Interviewer: The target is a cytoplasmic protein from Neisseriaceae: MPNRFQVASSSGNKMTNLSTDEALGAAAIAAHQFSFKNKAYLLPPQRCGCFSCLAIFRSTELEEGDFVPEDDGQFTACCPYCGIDSVIGENCGYAITPELLAAMQDYWF

The starting binder is a nanobody: QVQLQESGGGLVQAGGSLRLSCAASGSILSKYKMGWYRQAPGKEREFVAGITRKGYTIYADSVKGRFTISRDNDTVYLQMNSLKPEDTAVYYCAATRSSFWDRGGRYAYWGQGTQVTVSS

Modelled complex:
């Protein structure tokens, strides 16, 4: 399936509404919602990233011990490398890139 | 060890102002995002305001427009204007590594707290 957040490879013609920096910042804010209560969403194999330590990894590296319970019985993933509750996966529709993760680190940490 | 010390609390009339300070080592401020939380008697601790290492700020809806969080190299501040009786609480400074401000306690170091009392 195509990535919901697809960065066009063609030069610049979709930039008329937002600059590249503005679009990246908006994505960094919006993508955060997919780091919460995300165990079920992360079950399919997918590319994941941690916006605390900037690791990029496969969701299959997550183990039962990497999830913390939330107050309604759902679970939130913690990074298998740094232990922080800052994991997102590509099936949220945002490409998991070093640039997105760094922007998220700057905004959320 | 991480050490946080709040100051600046006190008694103030409704409509008044207070400025809270949280002394922290410079290495704490370079490694942790910082937040203010408060706890009124009989209630759970709640998030008030936060500031990231890069200076991004966020506020609870109940204080937005009235409170301002800021920082320098070794101190985090909370300027509280237009205070209301419902702002009465013990205010805690926290250094946290959680990505969620409302889950700040998950990975947090806490100060001892400073009492703010707003009389009507």
């Amino acid at each position: 399936m195509p990535n919901r957040f697809q960065v066009a490879s063609s030069s610049g013609n979709k930039m008329t509404n937002l600059s590249t920096d503005e679009a990246l910042g908006a994505a960094a804010i919006a993508a955060h919602q997919f780091s919460f209560k995300n165990k079920a969403y992360l079950l399919p194999p997918q590319r994941c990233g941690c916006f605390s330590c900037l690791a990029i990894f496969r969701s299959t590296e997550l183990e039962e011990g990497d999830f913390v319970p939330e107050d309604d019985g759902q679970f939130t993933a913690c990074c298998p490398y740094c232990g922080i509750d800052s994991v997102i996966g590509e099936n949220c529709g945002y490409a998991i890139t070093p640039e997105l993760l760094a922007a998220m680190q700057d905004y959320w940490f | 060890q991480v050490q946080l010390q709040e100051s600046g609390g006190g008694l103030v009339q409704a409509g008044g102002s207070l400025r809270l300070s949280c002394a922290a080592s410079g290495s704490i401020l370079s490694k942790y995002k910082m937040g203010w939380y408060r706890q009124a008697p009989g209630k759970e601790r709640e998030f008030v305001a936060g500031i990231t290492r890069k200076g991004y700020t966020i506020y609870a809806d109940s204080v937005k427009g009235r409170f301002t969080i800021s920082r320098d190299n070794d101190t985090v501040y909370l300027q509280m204007n237009s205070l209301k009786p419902e702002d009465t609480a013990v205010y805690y400074c926290a250094a946290t590594r959680s990505s969620f401000w409302d889950r700040g306690g998950r990975y947090a170091y806490w100060g001892q707290g400073t009492q703010v009392t707003v009389s009507s």

With residues numbered sequentially along each chain, how does it sit?

Designer: Its CDR2 loop, with Lys33 of CDR1, lies against the target's last residues, Asp106 to Phe109. CDR3 gathers around target Asp85, reaches the patch at His32, Ser35 and Phe36, and forms salt bridges with target Glu70. All structures and binding changes here are computed predictions, not lab measurements.

Interviewer: Would the binder mutation Thr52Ile tighten or loosen the grip on the target?

Designer: Loosen it greatly, the prediction says. In CDR2, Thr52 rests against target Trp108 and Phe109 and hydrogen bonds to the latter's backbone. The variant has no reliable pose, so I can only infer that the lost hydroxyl or added bulk is responsible. The starting design remains our template, the best so far.

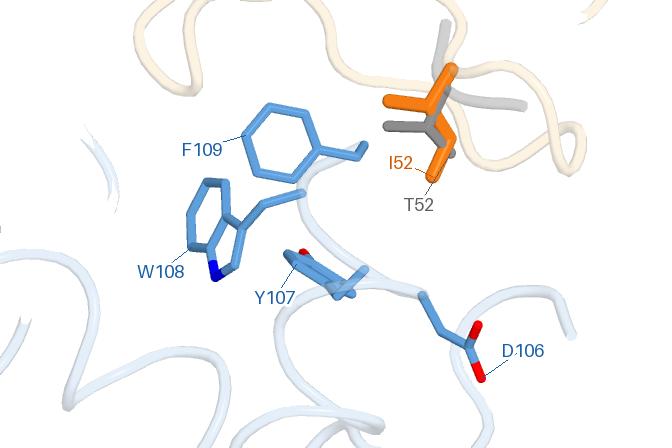
Thr52Ile with target Asp106, Tyr107, Trp108 and Phe109, showing the old side chain in gray, the new in orange and the target's residues in blue. The close-ups each come from a single predicted structure, whose polar contacts are dashed; the text counts only contacts that most of the models share.

Interviewer: If the Ile28Val + Ser99Ala + Gly105Tyr variant were made, would it lose grip?

Designer: No, its predicted grip tightens, and it becomes the template. In CDR3, Ala99 gives up serine's side-chain hydrogen bonds to target Asp85 and its contact with Phe109, but keeps the backbone bonds to target His32 and Asp85. Binder Tyr107 also gains contacts with target Gly83 and the Asp85 backbone. A methyl may suit the spot beside target Phe51. Binder positions 28 and 105 make no lasting contact before or after, but this step cannot single out one mutation.

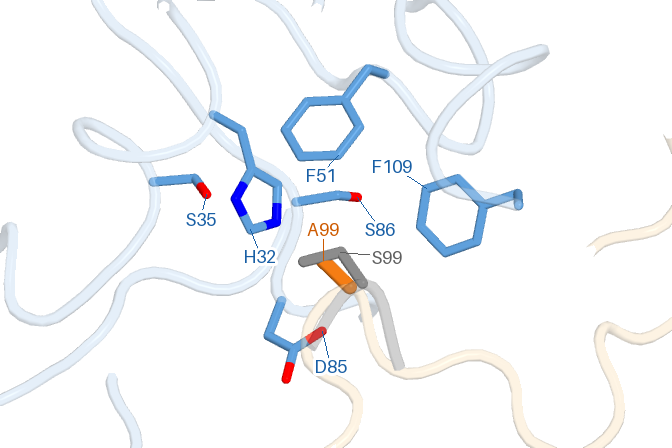
Ser99Ala with target His32, Phe51, Asp85, Ser86 and Phe109.

Interviewer: With Arg53Trp, is binding tightened or loosened?

Designer: Loosened sharply, by the look of the prediction. Either residue at this CDR2 position lies against target Phe109 and shares a backbone hydrogen bond with it, and binder Lys54 even gains a salt bridge to target Asp106. The contacts don't explain the loss. Arg53 stays.

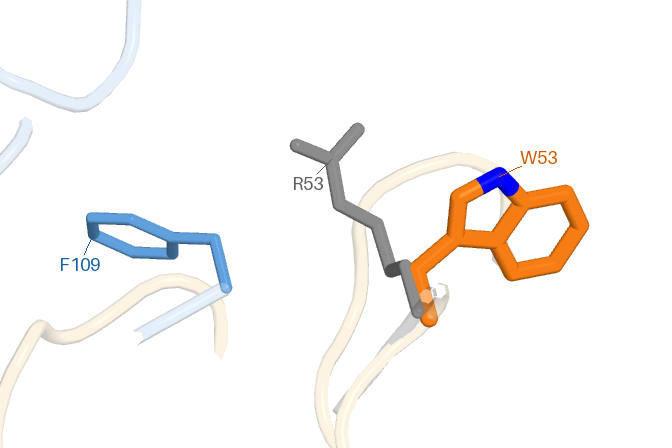
Arg53Trp beside target Phe109, with the old binder laid onto the new pose.

Interviewer: Is the Arg97Leu variant worse at binding than the template?

Designer: No, it is predicted to be better, and it is the new template. In CDR3, Arg97 hydrogen bonds to target Ser52, whereas leucine settles against target Ile84. Pairing two greasy side chains plausibly offers more than a polar bond from a long, flexible arginine.

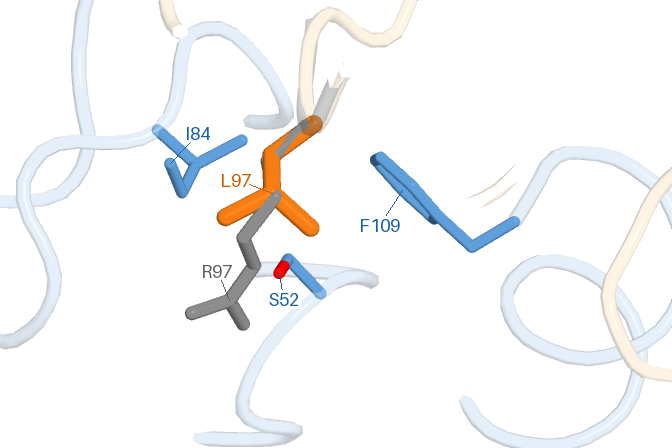
Arg97Leu with target Ser52, Ile84 and Phe109.

Interviewer: Is binding preserved in the Phe100Ser variant?

Designer: No, predicted binding is greatly reduced. This CDR3 ring spans target His32, Ser35, Phe36, Thr76 and Asp85, while serine only grazes His32. Binder Arg103 also trades a salt bridge with target Glu70 for one with Asp85. Serine seems too small to cover the patch, so Phe100 stays.

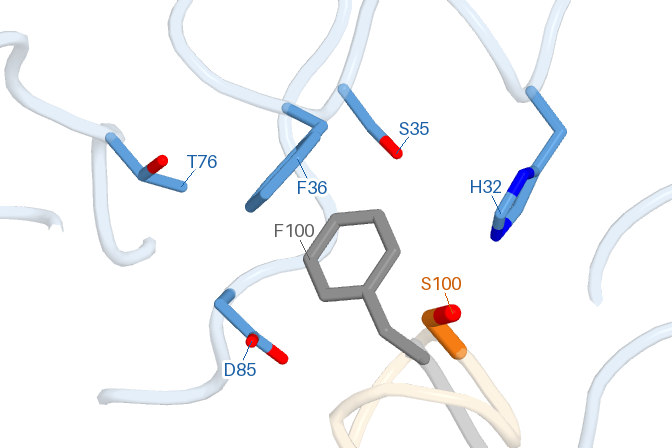
Phe100Ser with target His32, Ser35, Phe36, Thr76 and Asp85.

Interviewer: What happens when the binder carries Trp101Phe?

Designer: Binding is expected to deteriorate badly, so the template keeps Trp101. Neither ring has a stable contact with the target, though neighboring Phe100 loses touch with target Thr76. Tryptophan may support the shape of CDR3, but the contacts alone hardly account for so large a drop.

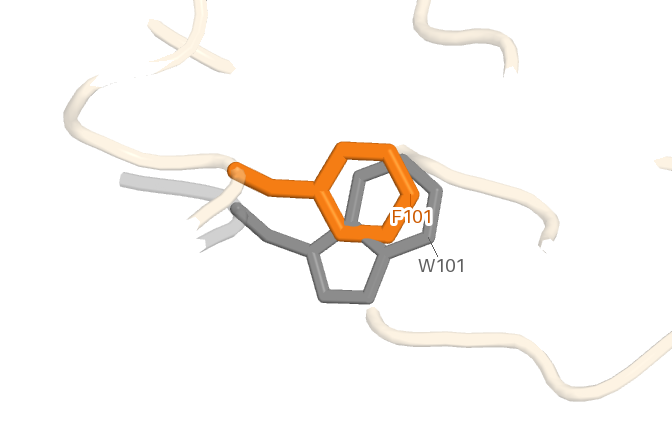
Trp101Phe, with no target residue close enough to draw.

Interviewer: Would Tyr107Ser, in the binder's CDR3, tighten or loosen the grip?

Designer: Loosen it, as modelled. The tyrosine lies along target Gly83, Ile84 and Asp85 and hydrogen bonds to the backbones of Gly83 and Asp85. Serine keeps none of this. It has a hydroxyl too, but presumably lacks the reach and surface that the ring provides. The tyrosine stays.

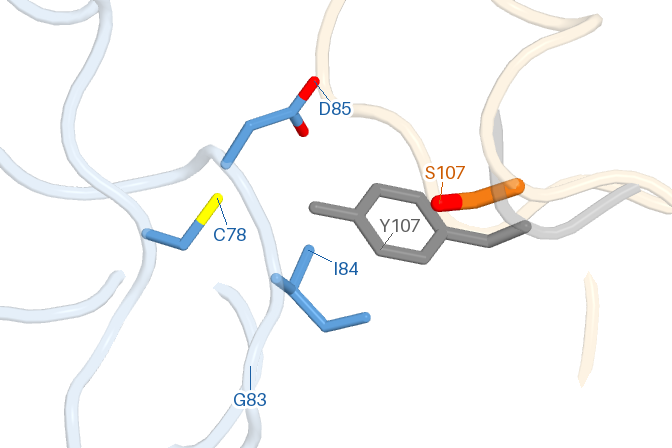
Tyr107Ser with target Cys78, Gly83, Ile84 and Asp85.

Interviewer: If Thr96Val + Phe100Ser + Asp102Glu were made, would it lose grip?

Designer: Yes, its computed grip loosens, and the template stands. Within CDR3, Ser100 again only brushes target His32, position 102 loses a faint contact with target Met1, and position 96 has no regular partner either way. Binder Arg106 loses its salt bridge to target Asp85, and binder Tyr107 lets go of target Gly83. The missing ring is a likely cause, though the contacts don't explain why the drop is milder than with Phe100Ser alone.

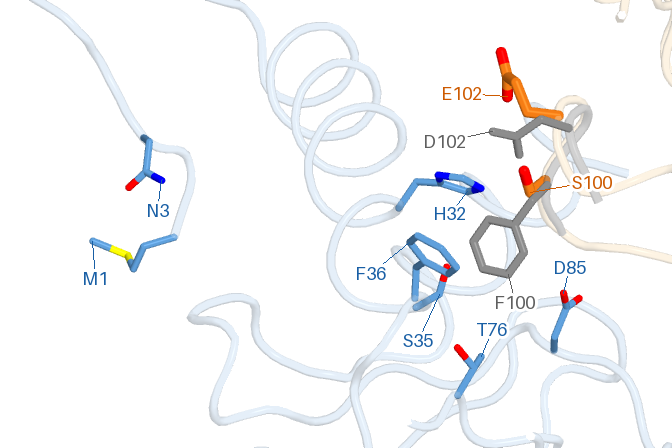
Phe100Ser + Asp102Glu with target Met1, Asn3, His32, Phe36 and Asp85.

Interviewer: With Gly104Ala, is binding tightened or loosened?

Designer: Seemingly neither, in the prediction. This CDR3 position has no firm target contact with either residue, and the loop appears to accept a methyl. Binder Phe100 loses target Thr76 here too, which suggests that this loss alone doesn't explain Trp101Phe. The template keeps glycine.

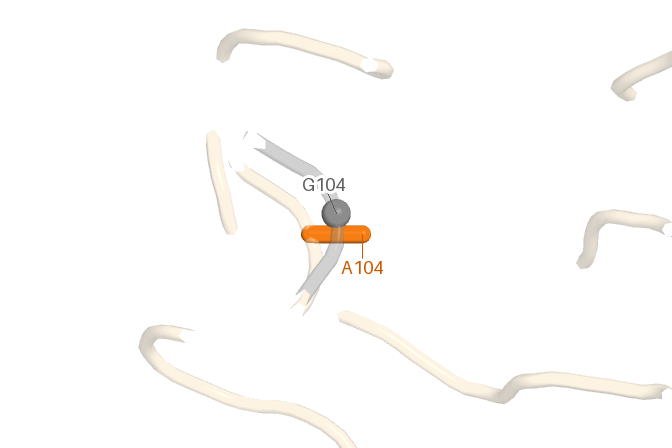
Gly104Ala, with no target residue near enough to show.

Interviewer: Is Phe100Tyr worse at binding than the template?

Designer: Yes, it is predicted to be far worse. Tyrosine still covers target His32, Ser35 and Phe36 and adds hydrogen bonds to them, but leaves Thr76 and Asp85. Binder Tyr107 also loses its packing against target Gly83 and its bond to the Asp85 backbone. Accommodating the hydroxyl may disturb how CDR3 sits, so new hydrogen bonds need not mean a better fit. Phe100 remains.

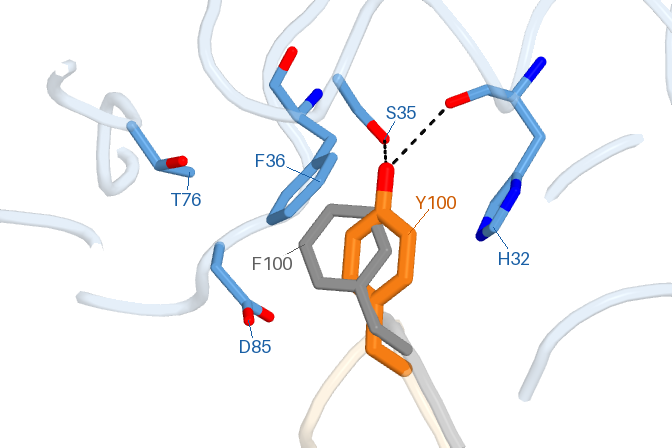
Phe100Tyr with target His32, Ser35, Phe36, Thr76 and Asp85.

Interviewer: Is binding preserved with Ala99Ser + Phe100Ser + Tyr107Asn?

Designer: No, modelled binding falls steeply, and none is kept. Ser99 regains its side-chain bonds to target Asp85, but Ser100 hardly reaches target His32 and Asn107 loses the tyrosine's contacts. The pose shifts, binder Ser98 loses its bond to target Asp85, and binder Arg103 swaps target Glu70 for Asp85. Removing both rings probably outweighs anything Ser99 restores.

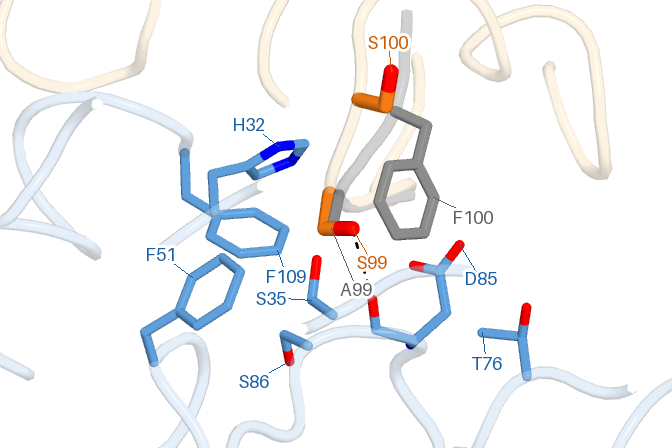
Ala99Ser + Phe100Ser with target His32, Ser35, Phe51, Asp85 and Phe109.

Interviewer: What happens with Ser98Asn?

Designer: Predicted binding deteriorates severely. In CDR3, Ser98 hydrogen bonds to target Asp85, and with asparagine the binder cannot be placed with confidence. An amide can donate hydrogen bonds too, so my inference is that the site needs serine's short reach. Ser98 stays.

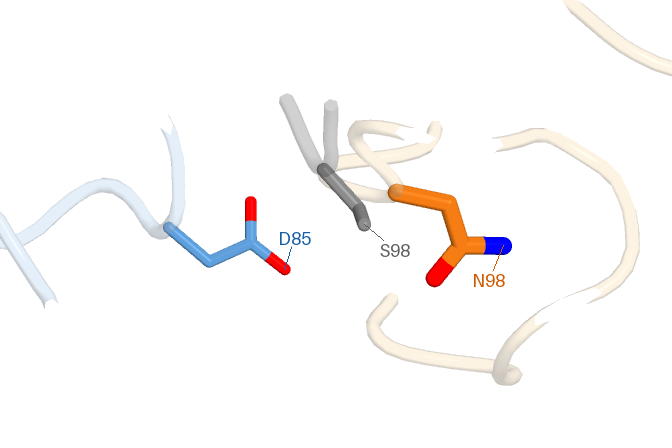
Ser98Asn beside target Asp85, with the variant laid onto the template's pose.

Interviewer: Would Ala99Leu tighten or loosen the grip?

Designer: Loosen it a great deal, by prediction. Ala99 nestles against target Phe51, Asp85 and Ser86 while its backbone bonds to target His32 and Asp85. The leucine variant yields no trustworthy pose. Since alanine and serine both fit, leucine is probably too large, and the template keeps alanine.

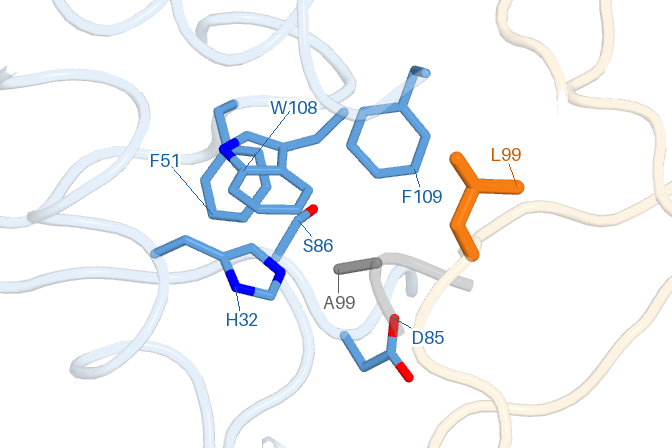
Ala99Leu laid onto the template's pose, with target His32, Phe51, Asp85, Ser86, Trp108 and Phe109.

Interviewer: Would a variant with Asp102Tyr + Arg103Thr + Tyr107His lose grip?

Designer: Yes, its expected grip is far looser, so the template is unchanged. Arg103 leans on target Phe36 and pairs with Glu70 and Asp71, whereas threonine merely skims Glu70. Of the tyrosine's partners, His107 retains only target Ile84. Position 102 loses its light touch on target Met1, and binder Phe100 loses target Thr76. Removing a positive charge beside acidic residues plausibly hurts, but this step doesn't isolate it.

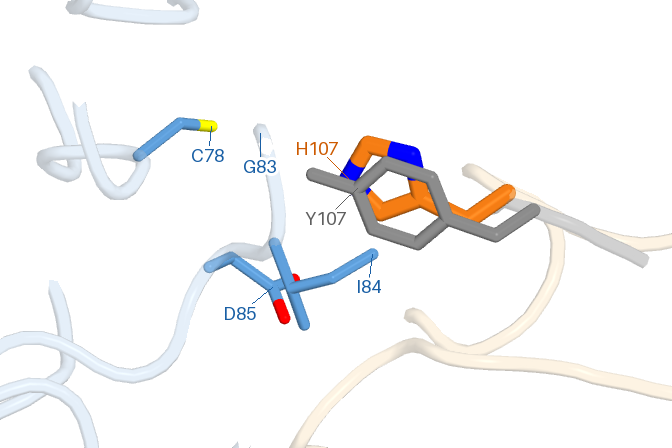
Tyr107His with target Cys78, Gly83, Ile84 and Asp85.

Interviewer: With Phe100Ser + Asp102Glu + Tyr107Asn, is binding tightened or loosened?

Designer: Loosened greatly, going by the prediction, and none carries forward. Ser100 keeps just a trace of contact with target His32, Glu102 no longer brushes target Met1, and Asn107 has no hold on the target's Gly83 to Asp85 stretch. Small polar residues again appear to be poor substitutes for the rings, though each mutation's share is unknown.

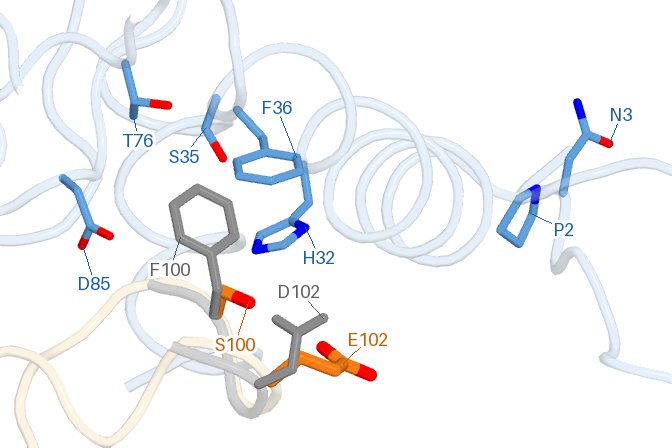
Phe100Ser + Asp102Glu with target Pro2, Asn3, His32, Phe36 and Asp85.

Interviewer: Is Tyr56Ile worse at binding than the template?

Designer: No, it is predicted to be about equivalent. In CDR2, Tyr56 touches the target's Asp106 and Tyr107, and isoleucine keeps only the latter. Some nonpolar contact may be enough here. With no clear gain, Tyr56 stays.

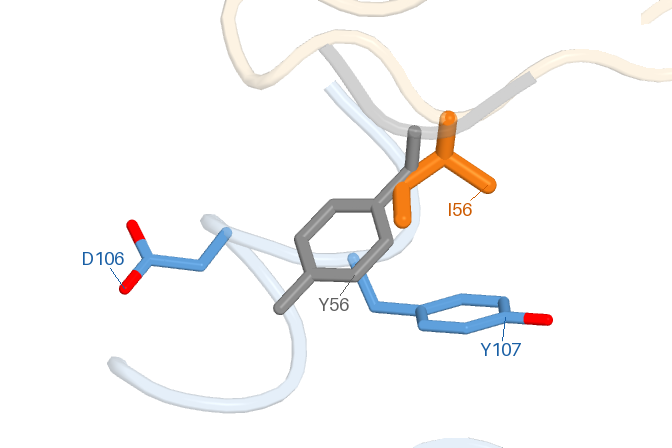
Tyr56Ile with target Asp106 and Tyr107.

Interviewer: Which design comes out best overall?

Designer: The one carrying Ile28Val + Arg97Leu + Ser99Ala + Gly105Tyr. It has a confidently modelled interface and is predicted to bind far better than the start. Its sequence is: QVQLQESGGGLVQAGGSLRLSCAASGSVLSKYKMGWYRQAPGKEREFVAGITRKGYTIYADSVKGRFTISRDNDTVYLQMNSLKPEDTAVYYCAATLSAFWDRGYRYAYWGQGTQVTVSS

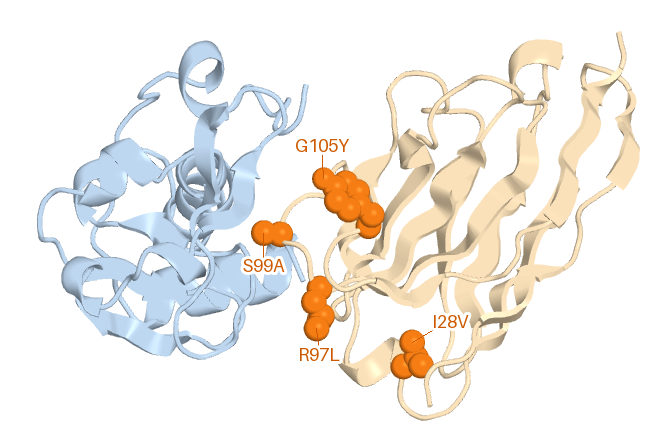
The whole final complex, with the target pale blue, the binder pale orange and side chains that differ from the start as orange spheres.

Interviewer: So what does this target want from a binder?

Designer: The predictions favor a CDR3 fitted closely around target Asp85. On the binder, that means nonpolar Leu97 against target Ile84, a short hydrogen bond donor at 98, a small residue at 99, phenylalanine at 100 over target His32 and Phe36, and tyrosine at 107 along target Gly83 to Asp85. Binder Arg103 and Arg106 supply positive charge for target Glu70, Asp71 and Asp85. In CDR2, the predictions favor keeping Thr52 and Arg53 against the target's tail, while position 56 accepts isoleucine.

They argue against added bulk at binder positions 52, 53, 98 and 99, small polar replacements at 100 and 107, and a hydroxyl on the Phe100 ring. They also favor keeping binder Trp101, even though it has no lasting contact with the target.